# Nanobody substitutions against a Ruminococcus heavy metal-binding family protein

The target is a heavy metal-binding family protein from Ruminococcus, or possibly one domain of it.

Target sequence: MVKMTLGVEGMMCPHCEAHVNEDISKAFKVESVVSDHDANTTVVVAEAAISEGELKKVIDEAGYKLVSYACENA

Starting nanobody (VHH), numbered sequentially rather than by an antibody scheme: QVQLVESGGGLVQAGGSLRLSCAASGFTSNPRIDYWYRQAPGKEREWVAAIIYRRGRIEYADSVKGRFTISRDNAKNTVYLQMNSLKPEDTAVYYCYVFSGGNYWGQGTQVTVSA

Predicted structure:
């Protein structure tokens, strides 16, 4: 399993977490997606790494901004 | 220079209505997201409403859902919050917040709802 920790700006409400989680889950095969609008983070766990560029596209299209990306084995 | 100016606040009796405006200037493109927040005396700032343009998403806090409506007039570059069926607990300073290539806050407008 691979854990990707994303910094996400623009999530300023509780429903924004669900928007990001939903859009990522629709675009990629994931084990889990958890967003936290207070921490400005989204954590994605999947069998294979998803590139920063692919995640940036989905987050931008959702209306938010990807500002950091870290990937590690989980 | 980007500026946000809220207006439309005031004193109103319970059950009344107000329409808040947030006039934006200095932006080169439409914002990605408009938010409304409020802060009552002695309380933390709380989210009220959001309009997210790319997905056509509109969301409200549970406490205002069905009573408040967020909207935008693109020609005037202005966001509105229509507040109906106002309650004393809606008393607060209301802030607009714009996410558009950056983070921008307005100065706030006071809303006071008397019993």
């Amino acid at each position: 399993m691979v854990k990707m920790t994303l910094g996400v700006e623009g999530m300023m409400c509780p429903h924004c977490e669900a928007h990001v989680n939903e859009d990522i889950s629709k675009a990629f095969k994931v084990e889990s997606v958890v967003s936290d609008h207070d921490a400005n983070t989204t954590v994605v766990v999947a069998e294979a790494a998803i590139s920063e560029g692919e995640l940036k596209k989905v987050i931008d299209e959702a209306g938010y901004k990807l500002v950091s990306y870290a990937c590690e084995n989980a | 220079q980007v500026q946000l100016v809220e207006s439309g606040g005031g004193l109103v009796q319970a059950g009344g209505s107000l329409r808040l405006s947030c006039a934006a200037s200095g932006f080169t493109s439409n914002p990605r997201i408009d938010y409304w927040y409020r802060q009552a005396p002695g309380k933390e700032r709380e989210w009220v409403a959001a309009i997210i343009y790319r997905r056509g998403r509109i969301e409200y806090a549970d406490s205002v859902k069905g009573r408040f409506t967020i909207s935008r007039d693109n020609a005037k570059n202005t966001v509105y919050l229509q507040m109906n069926s106002l309650k004393p607990e809606d008393t607060a300073v209301y802030y607009c917040y714009v996410f558009s290539g950056g983070n921008y806050w307005g100065q706030g407008t006071q809303v006071t709802v008397s019993a």

All structures and effects on binding below are computed predictions, plausible but not measured.

## 1. Binder position 52

Assessed with I to L at position 52, the binder is predicted to underperform the starting design. In CDR2, I52 only grazes target H19, A62, G63 and Y64. The leucine variant has no reliable pose, so contacts do not explain the cost of this small change in shape. The starting sequence remains the working design.

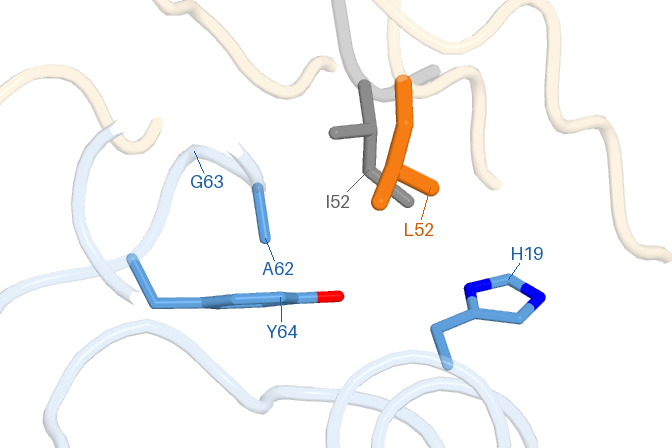
I to L at position 52, with the old side chain gray, the new one orange and target H19, A62, G63 and Y64 blue. In every panel, a dashed line is a polar contact in that particular model; only those that persist from model to model count as bonds in the text.

## 2. Binder positions 32 and 35

If the binder takes on R to S at position 32 and Y to F at position 35, its predicted engagement is impaired. In CDR1, R32 forms a salt bridge with target D60, and Y35 hydrogen-bonds to the backbone of target G10 and M12. The substitutions remove the charge and the hydroxyl involved, and either loss could matter. The variant cannot be placed confidently and is dropped.

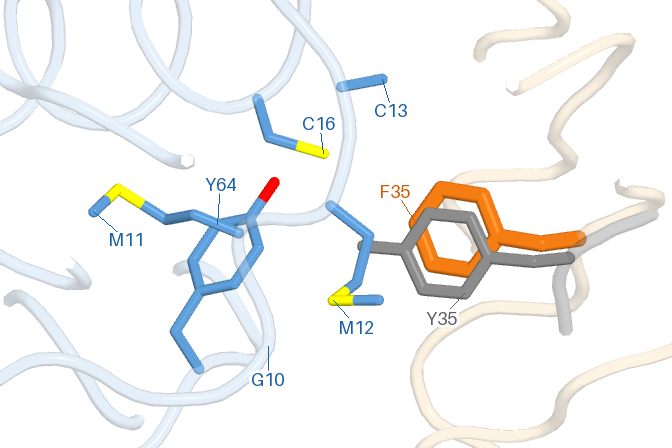
Y to F at position 35, beside target G10, M12, C13 and C16.

## 3. Binder position 59

The E to Q substitution at position 59 greatly reduces predicted affinity. In CDR2, E59 lies against target H15 and H19 and hydrogen-bonds to the latter. Glutamine is similar in shape but neutral, so the charge may help near these histidines, though the variant's pose is too uncertain to tell. E59 stays.

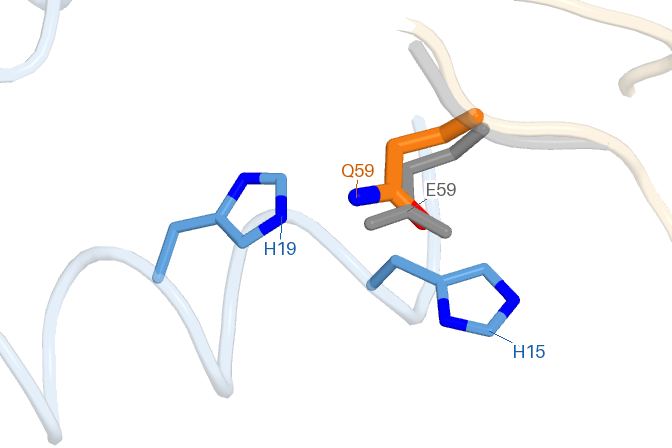
E to Q at position 59, laid onto the earlier design's pose, with target H15 and H19.

## 4. Binder position 35

Next to the working design, the variant with Y to S at position 35 is predicted to bind far worse. Besides making its backbone hydrogen bonds, Y35 rests against target M12, C13 and C16. Serine keeps a hydroxyl but is probably too short to reach the backbone or fill the ring's space. No dependable pose emerges, and Y35 is retained.

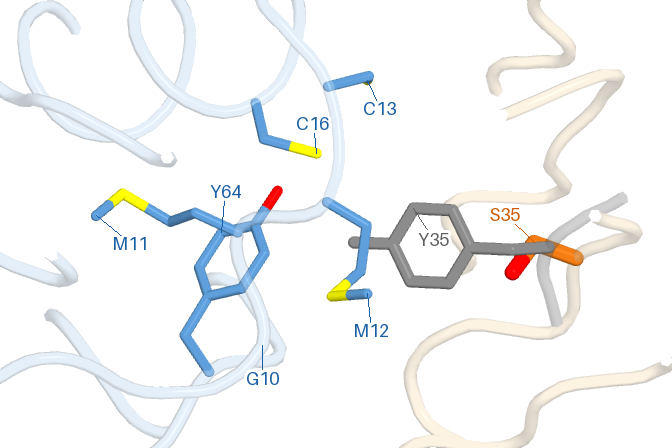
Y to S at position 35, beside target G10, M12, C13 and C16.

## 5. Binder positions 32 and 52

Assessed with R to F at position 32 and I to D at position 52, the binder is expected to fall far short of the working design. Phenylalanine cannot replace arginine's salt bridge to target D60, while aspartate brings a charge to a formerly nonpolar spot near target A62 and Y64. Either could be costly, and the new contacts are unresolved. Neither is kept.

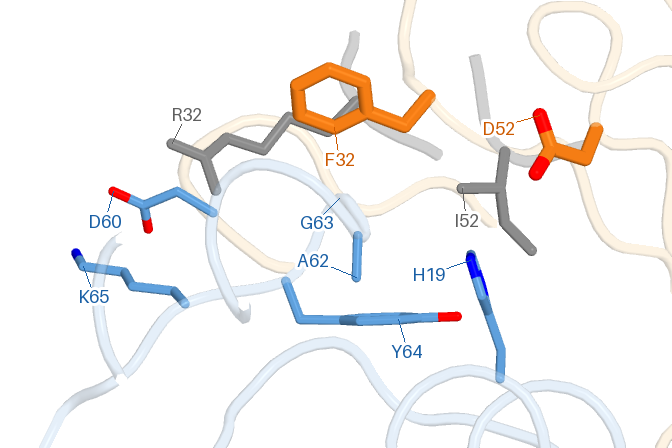
R to F at position 32 and I to D at position 52, with target H19, D60, A62 and Y64.

## 6. Binder position 35

If the binder takes on Y to W at position 35, its engagement is expected to be severely impaired. Tryptophan is aromatic but bulkier, and it lacks the hydroxyl that reaches the backbone of target G10 and M12. With no trustworthy pose, a need for tyrosine's particular size and hydroxyl is only an inference. The working design is unchanged.

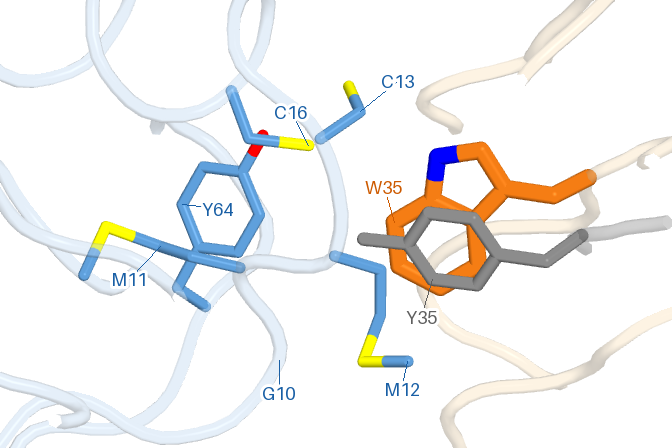
Y to W at position 35, beside target G10, M12, C13 and C16.

## 7. Binder positions 32 and 103

Together, R to H at position 32 and N to E at position 103 reduce predicted affinity. Histidine, shorter and mostly neutral, is probably a poor partner for target D60. In CDR3, N103 just brushes target E9, which could repel a glutamate. The pose is uncertain and the effects cannot be separated. Both substitutions are dropped.

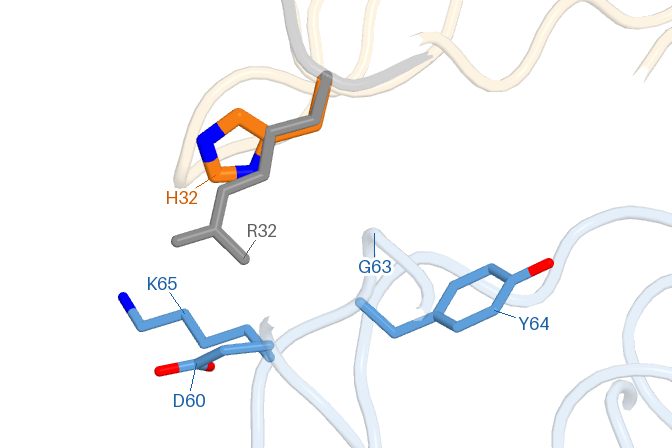
R to H at position 32, near target D60, G63, Y64 and K65.

## 8. Binder position 55

Next to the working design, the variant with R to M at position 55 is modelled as binding far worse. In CDR2, R55 forms a salt bridge with target D23, hydrogen-bonds to the backbone of target E61 and leans on neighboring A62. Methionine is long but uncharged and presumably gives up the polar contacts. The variant has no clear placement, and R55 stays.

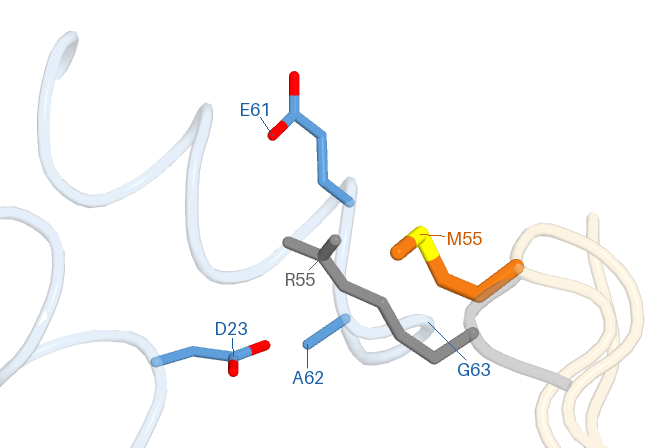
R to M at position 55, near target D23, E61, A62 and G63.

## 9. Binder position 103

Assessed with N to Y at position 103, the binder is predicted to outperform the working design. Where asparagine hardly reaches target E9, tyrosine lies across target E9, G10 and M12 and hydrogen-bonds to the G10 backbone. Its ring appears to cover underused surface while its hydroxyl finds a polar partner. Y103 joins the working design.

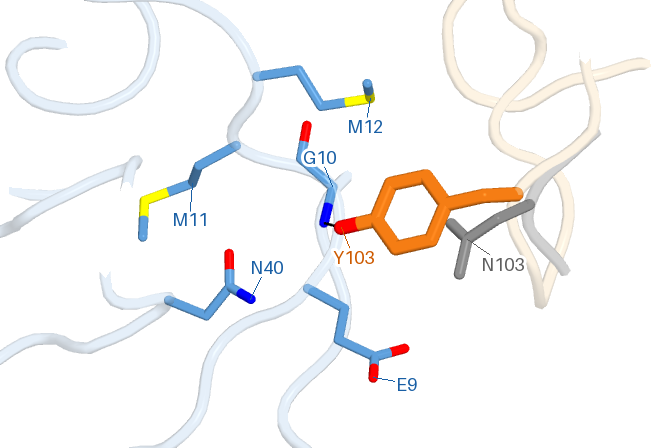
N to Y at position 103, with target E9, G10, M11, M12 and N40.

## 10. Binder positions 32 and 52

If the binder takes on R to F at position 32 and I to S at position 52, its predicted engagement drops sharply. R32 pairs with target D60 and hydrogen-bonds to the backbone of target Y64. Phenylalanine removes that charge, and serine removes nonpolar bulk near target A62 and Y64. The variant cannot be positioned reliably, and neither substitution can be blamed alone. Neither carries forward.

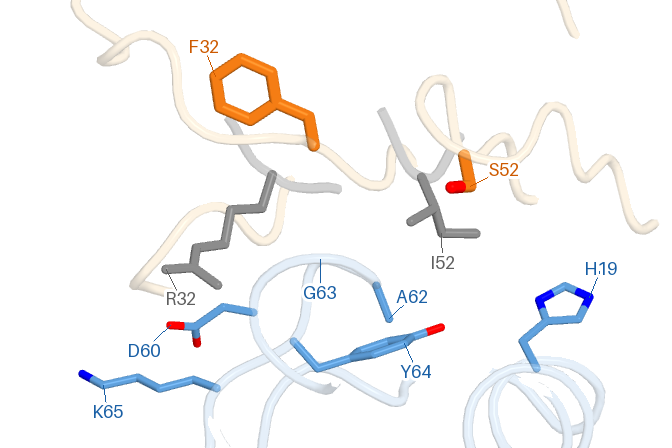
R to F at position 32 and I to S at position 52, with target H19, D60, A62 and Y64.

## 11. Binder position 55

The R to S substitution at position 55 reduces predicted affinity. The salt bridge to target D23 disappears, and serine makes no lasting contact. Binder R32 also loses its bonds to target D60 and Y64, and target G63 now meets binder I33 instead of binder R54. This suggests that R55 helps seat the neighboring loop as well as its own. It is retained.

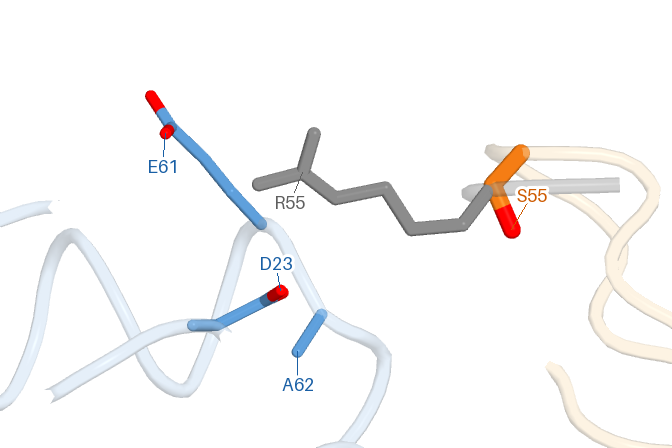
R to S at position 55, near target D23, E61 and A62.

## 12. Binder positions 54 and 97

Next to the working design, the variant with R to K at position 54 and Y to L at position 97 is predicted to bind better. In CDR2, lysine keeps arginine's salt bridge to target E61 and its contact with target G63, but loses the bridge to target D60. In CDR3, leucine sits against target M12, as tyrosine does.

An aliphatic side chain may fit that methionine more comfortably, but the contacts do not explain the gain or assign it to either change. Both enter the working design.

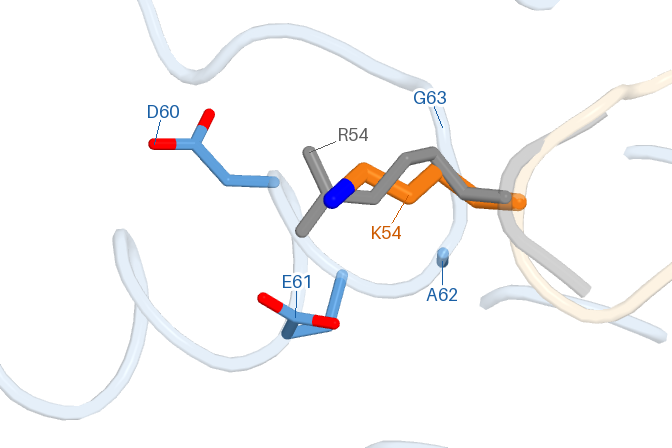
R to K at position 54, near target D60, E61, A62 and G63.

## 13. Binder positions 32 and 59

Assessed with R to M at position 32 and E to Q at position 59, the binder is predicted to underperform the working design. M32 touches target Y64 but loses the hydrogen bond to its backbone and the salt bridge to target D60. Q59 preserves glutamate's contacts with target H15 and H19, including the hydrogen bond.

The visible losses are at position 32, yet Q59 alone is strongly unfavorable in variant 3 and may contribute here too. Neither is adopted.

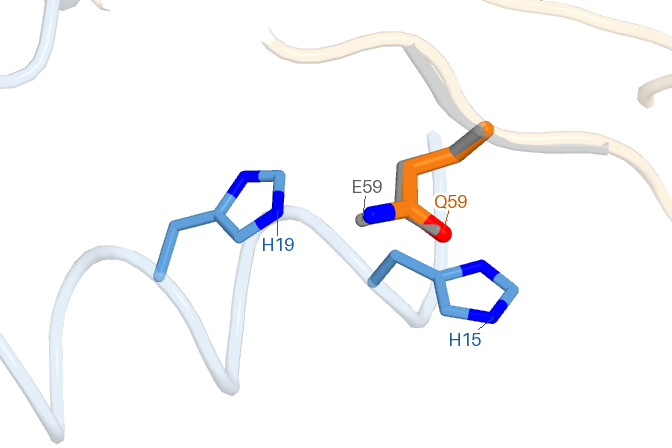
E to Q at position 59, beside target H15 and H19.

## 14. Binder position 101

If the binder takes on G to D at position 101, its engagement is expected to be enhanced. This CDR3 glycine has no consistent target contact, and aspartate only skims target K65. Attraction between opposite charges or a less flexible loop could help, but so faint a contact does not settle the cause. D101 carries forward.

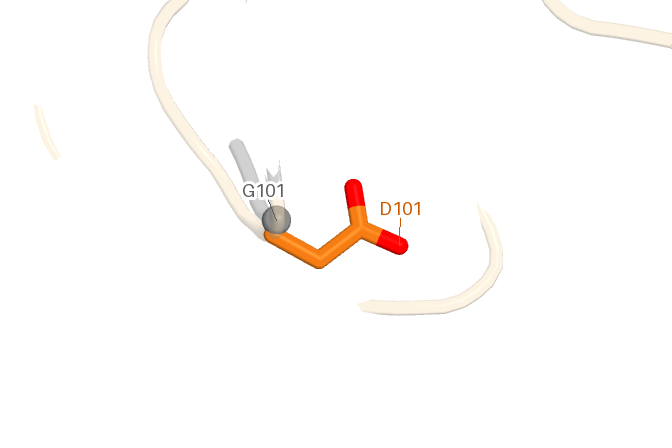
G to D at position 101, with no target residue close enough to be drawn.

## 15. Binder position 103

The Y to E substitution at position 103 reduces predicted affinity. Glutamate still meets target M12 but gives up tyrosine's packing and hydrogen bonds with target E9 and G10. Losing the ring and placing an acid near target E9 probably outweigh a new backbone hydrogen bond between binder D101 and target K65. Y103 stays.

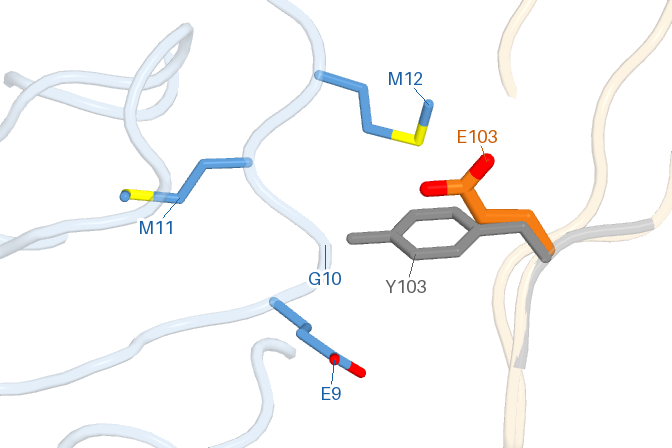
Y to E at position 103, with target E9, G10, M11 and M12.

## 16. Binder positions 33 and 97

Next to the working design, the variant with I to D at position 33 and L to R at position 97 is predicted to bind far worse. I33, in CDR1, rests against target Y64, and L97 against target M12. Charged groups are costly to bury and probably suit neither contact, but there is no credible pose and neither change is tested alone. Both are discarded.

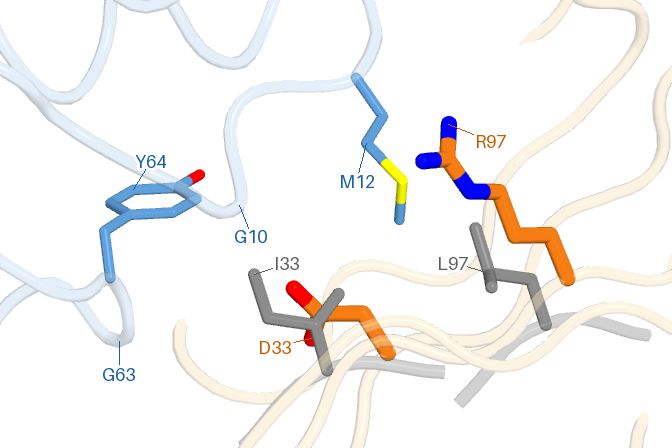
I to D at position 33 and L to R at position 97, with target G10, M12, G63 and Y64.

## 17. Binder positions 35 and 99

Assessed with Y to A at position 35 and F to Y at position 99, the binder is predicted to trail the working design by a wide margin. A35 holds none of tyrosine's contacts. In CDR3, Y99 stays against target E9 and G10 and adds a hydrogen bond to E9, but leaves target Y64 and K65.

Elsewhere, binder R32 loses target D60 and G63, and binder W47 loses target P14, while binder I33 and K54 gain some packing. Removing Y35 is a plausible cause given the other variants there, although Y99 may share the cost. Neither substitution is kept.

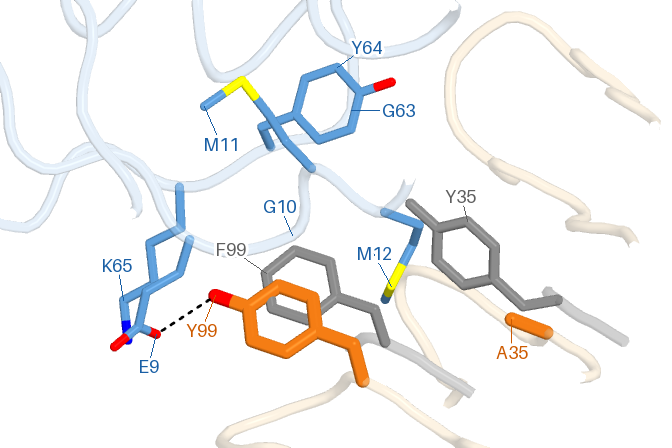
Y to A at position 35 and F to Y at position 99, with target E9, G10, M12, Y64 and K65.

## 18. Binder position 54

If the binder takes on K to R at position 54, its engagement is expected to be roughly preserved. Either side chain lies against target E61 and forms a salt bridge with it. This near tie suggests that the gain in variant 12 owes more to leucine at position 97, although D101 is now present too. The working design keeps K54.

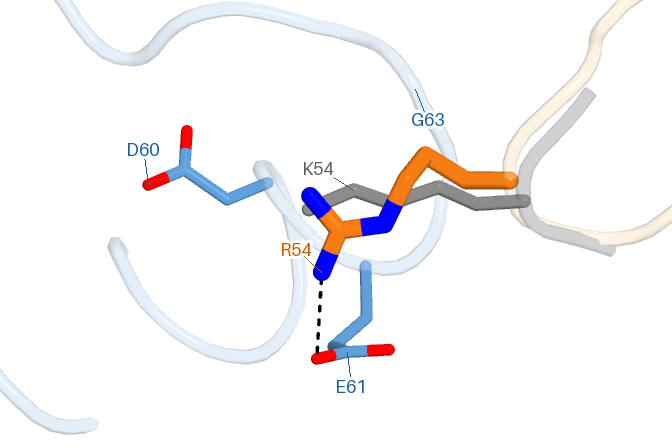
K to R at position 54, near target D60, E61 and G63.

## Final design

The best design overall is variant 14: QVQLVESGGGLVQAGGSLRLSCAASGFTSNPRIDYWYRQAPGKEREWVAAIIYKRGRIEYADSVKGRFTISRDNAKNTVYLQMNSLKPEDTAVYYCLVFSDGYYWGQGTQVTVSA

It carries R to K at position 54, Y to L at position 97, G to D at position 101 and N to Y at position 103. It is predicted to bind far better than the starting nanobody, with moderate confidence in the modelled interface.

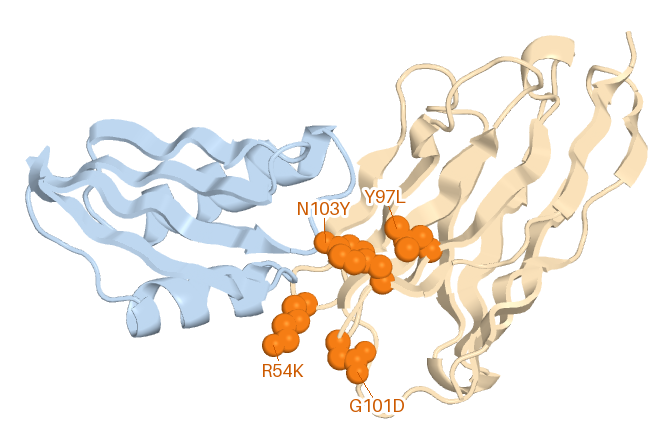
The final complex, with the target pale blue, the binder pale orange and side chains that differ from the start as orange spheres.

## What the predictions favor

Along target residues E9 to C16, the predictions favor aromatic and nonpolar side chains. Tyrosine suits binder positions 35 and 103, where it combines ring packing with hydrogen bonds to the target backbone. Binder L97 and framework Y37 also meet target M12, and framework W47 covers target C13, P14 and H15. Binder I33 and F99 extend the nonpolar contact to target Y64.

The target's acidic D23, D60 and E61 favor positive partners: binder R32 for D60, binder R55 and R57 for D23, and lysine or arginine at position 54 for E61. Glutamate is preferred to glutamine at position 59, beside the target histidines, and aspartate to glycine at position 101, near target K65. The roles of binder Y37, W47 and R57 rest on modelled contacts alone, since no variant changes them.

The predictions disfavor replacing binder Y35, removing the charge at position 55 or 59, and putting glutamate at position 103. Even leucine in place of I52 lowers predicted binding, so a light contact is not necessarily free to change. On the evidence of paired substitutions only, they also argue against replacing R32 or introducing charges at the nonpolar positions 33 and 97.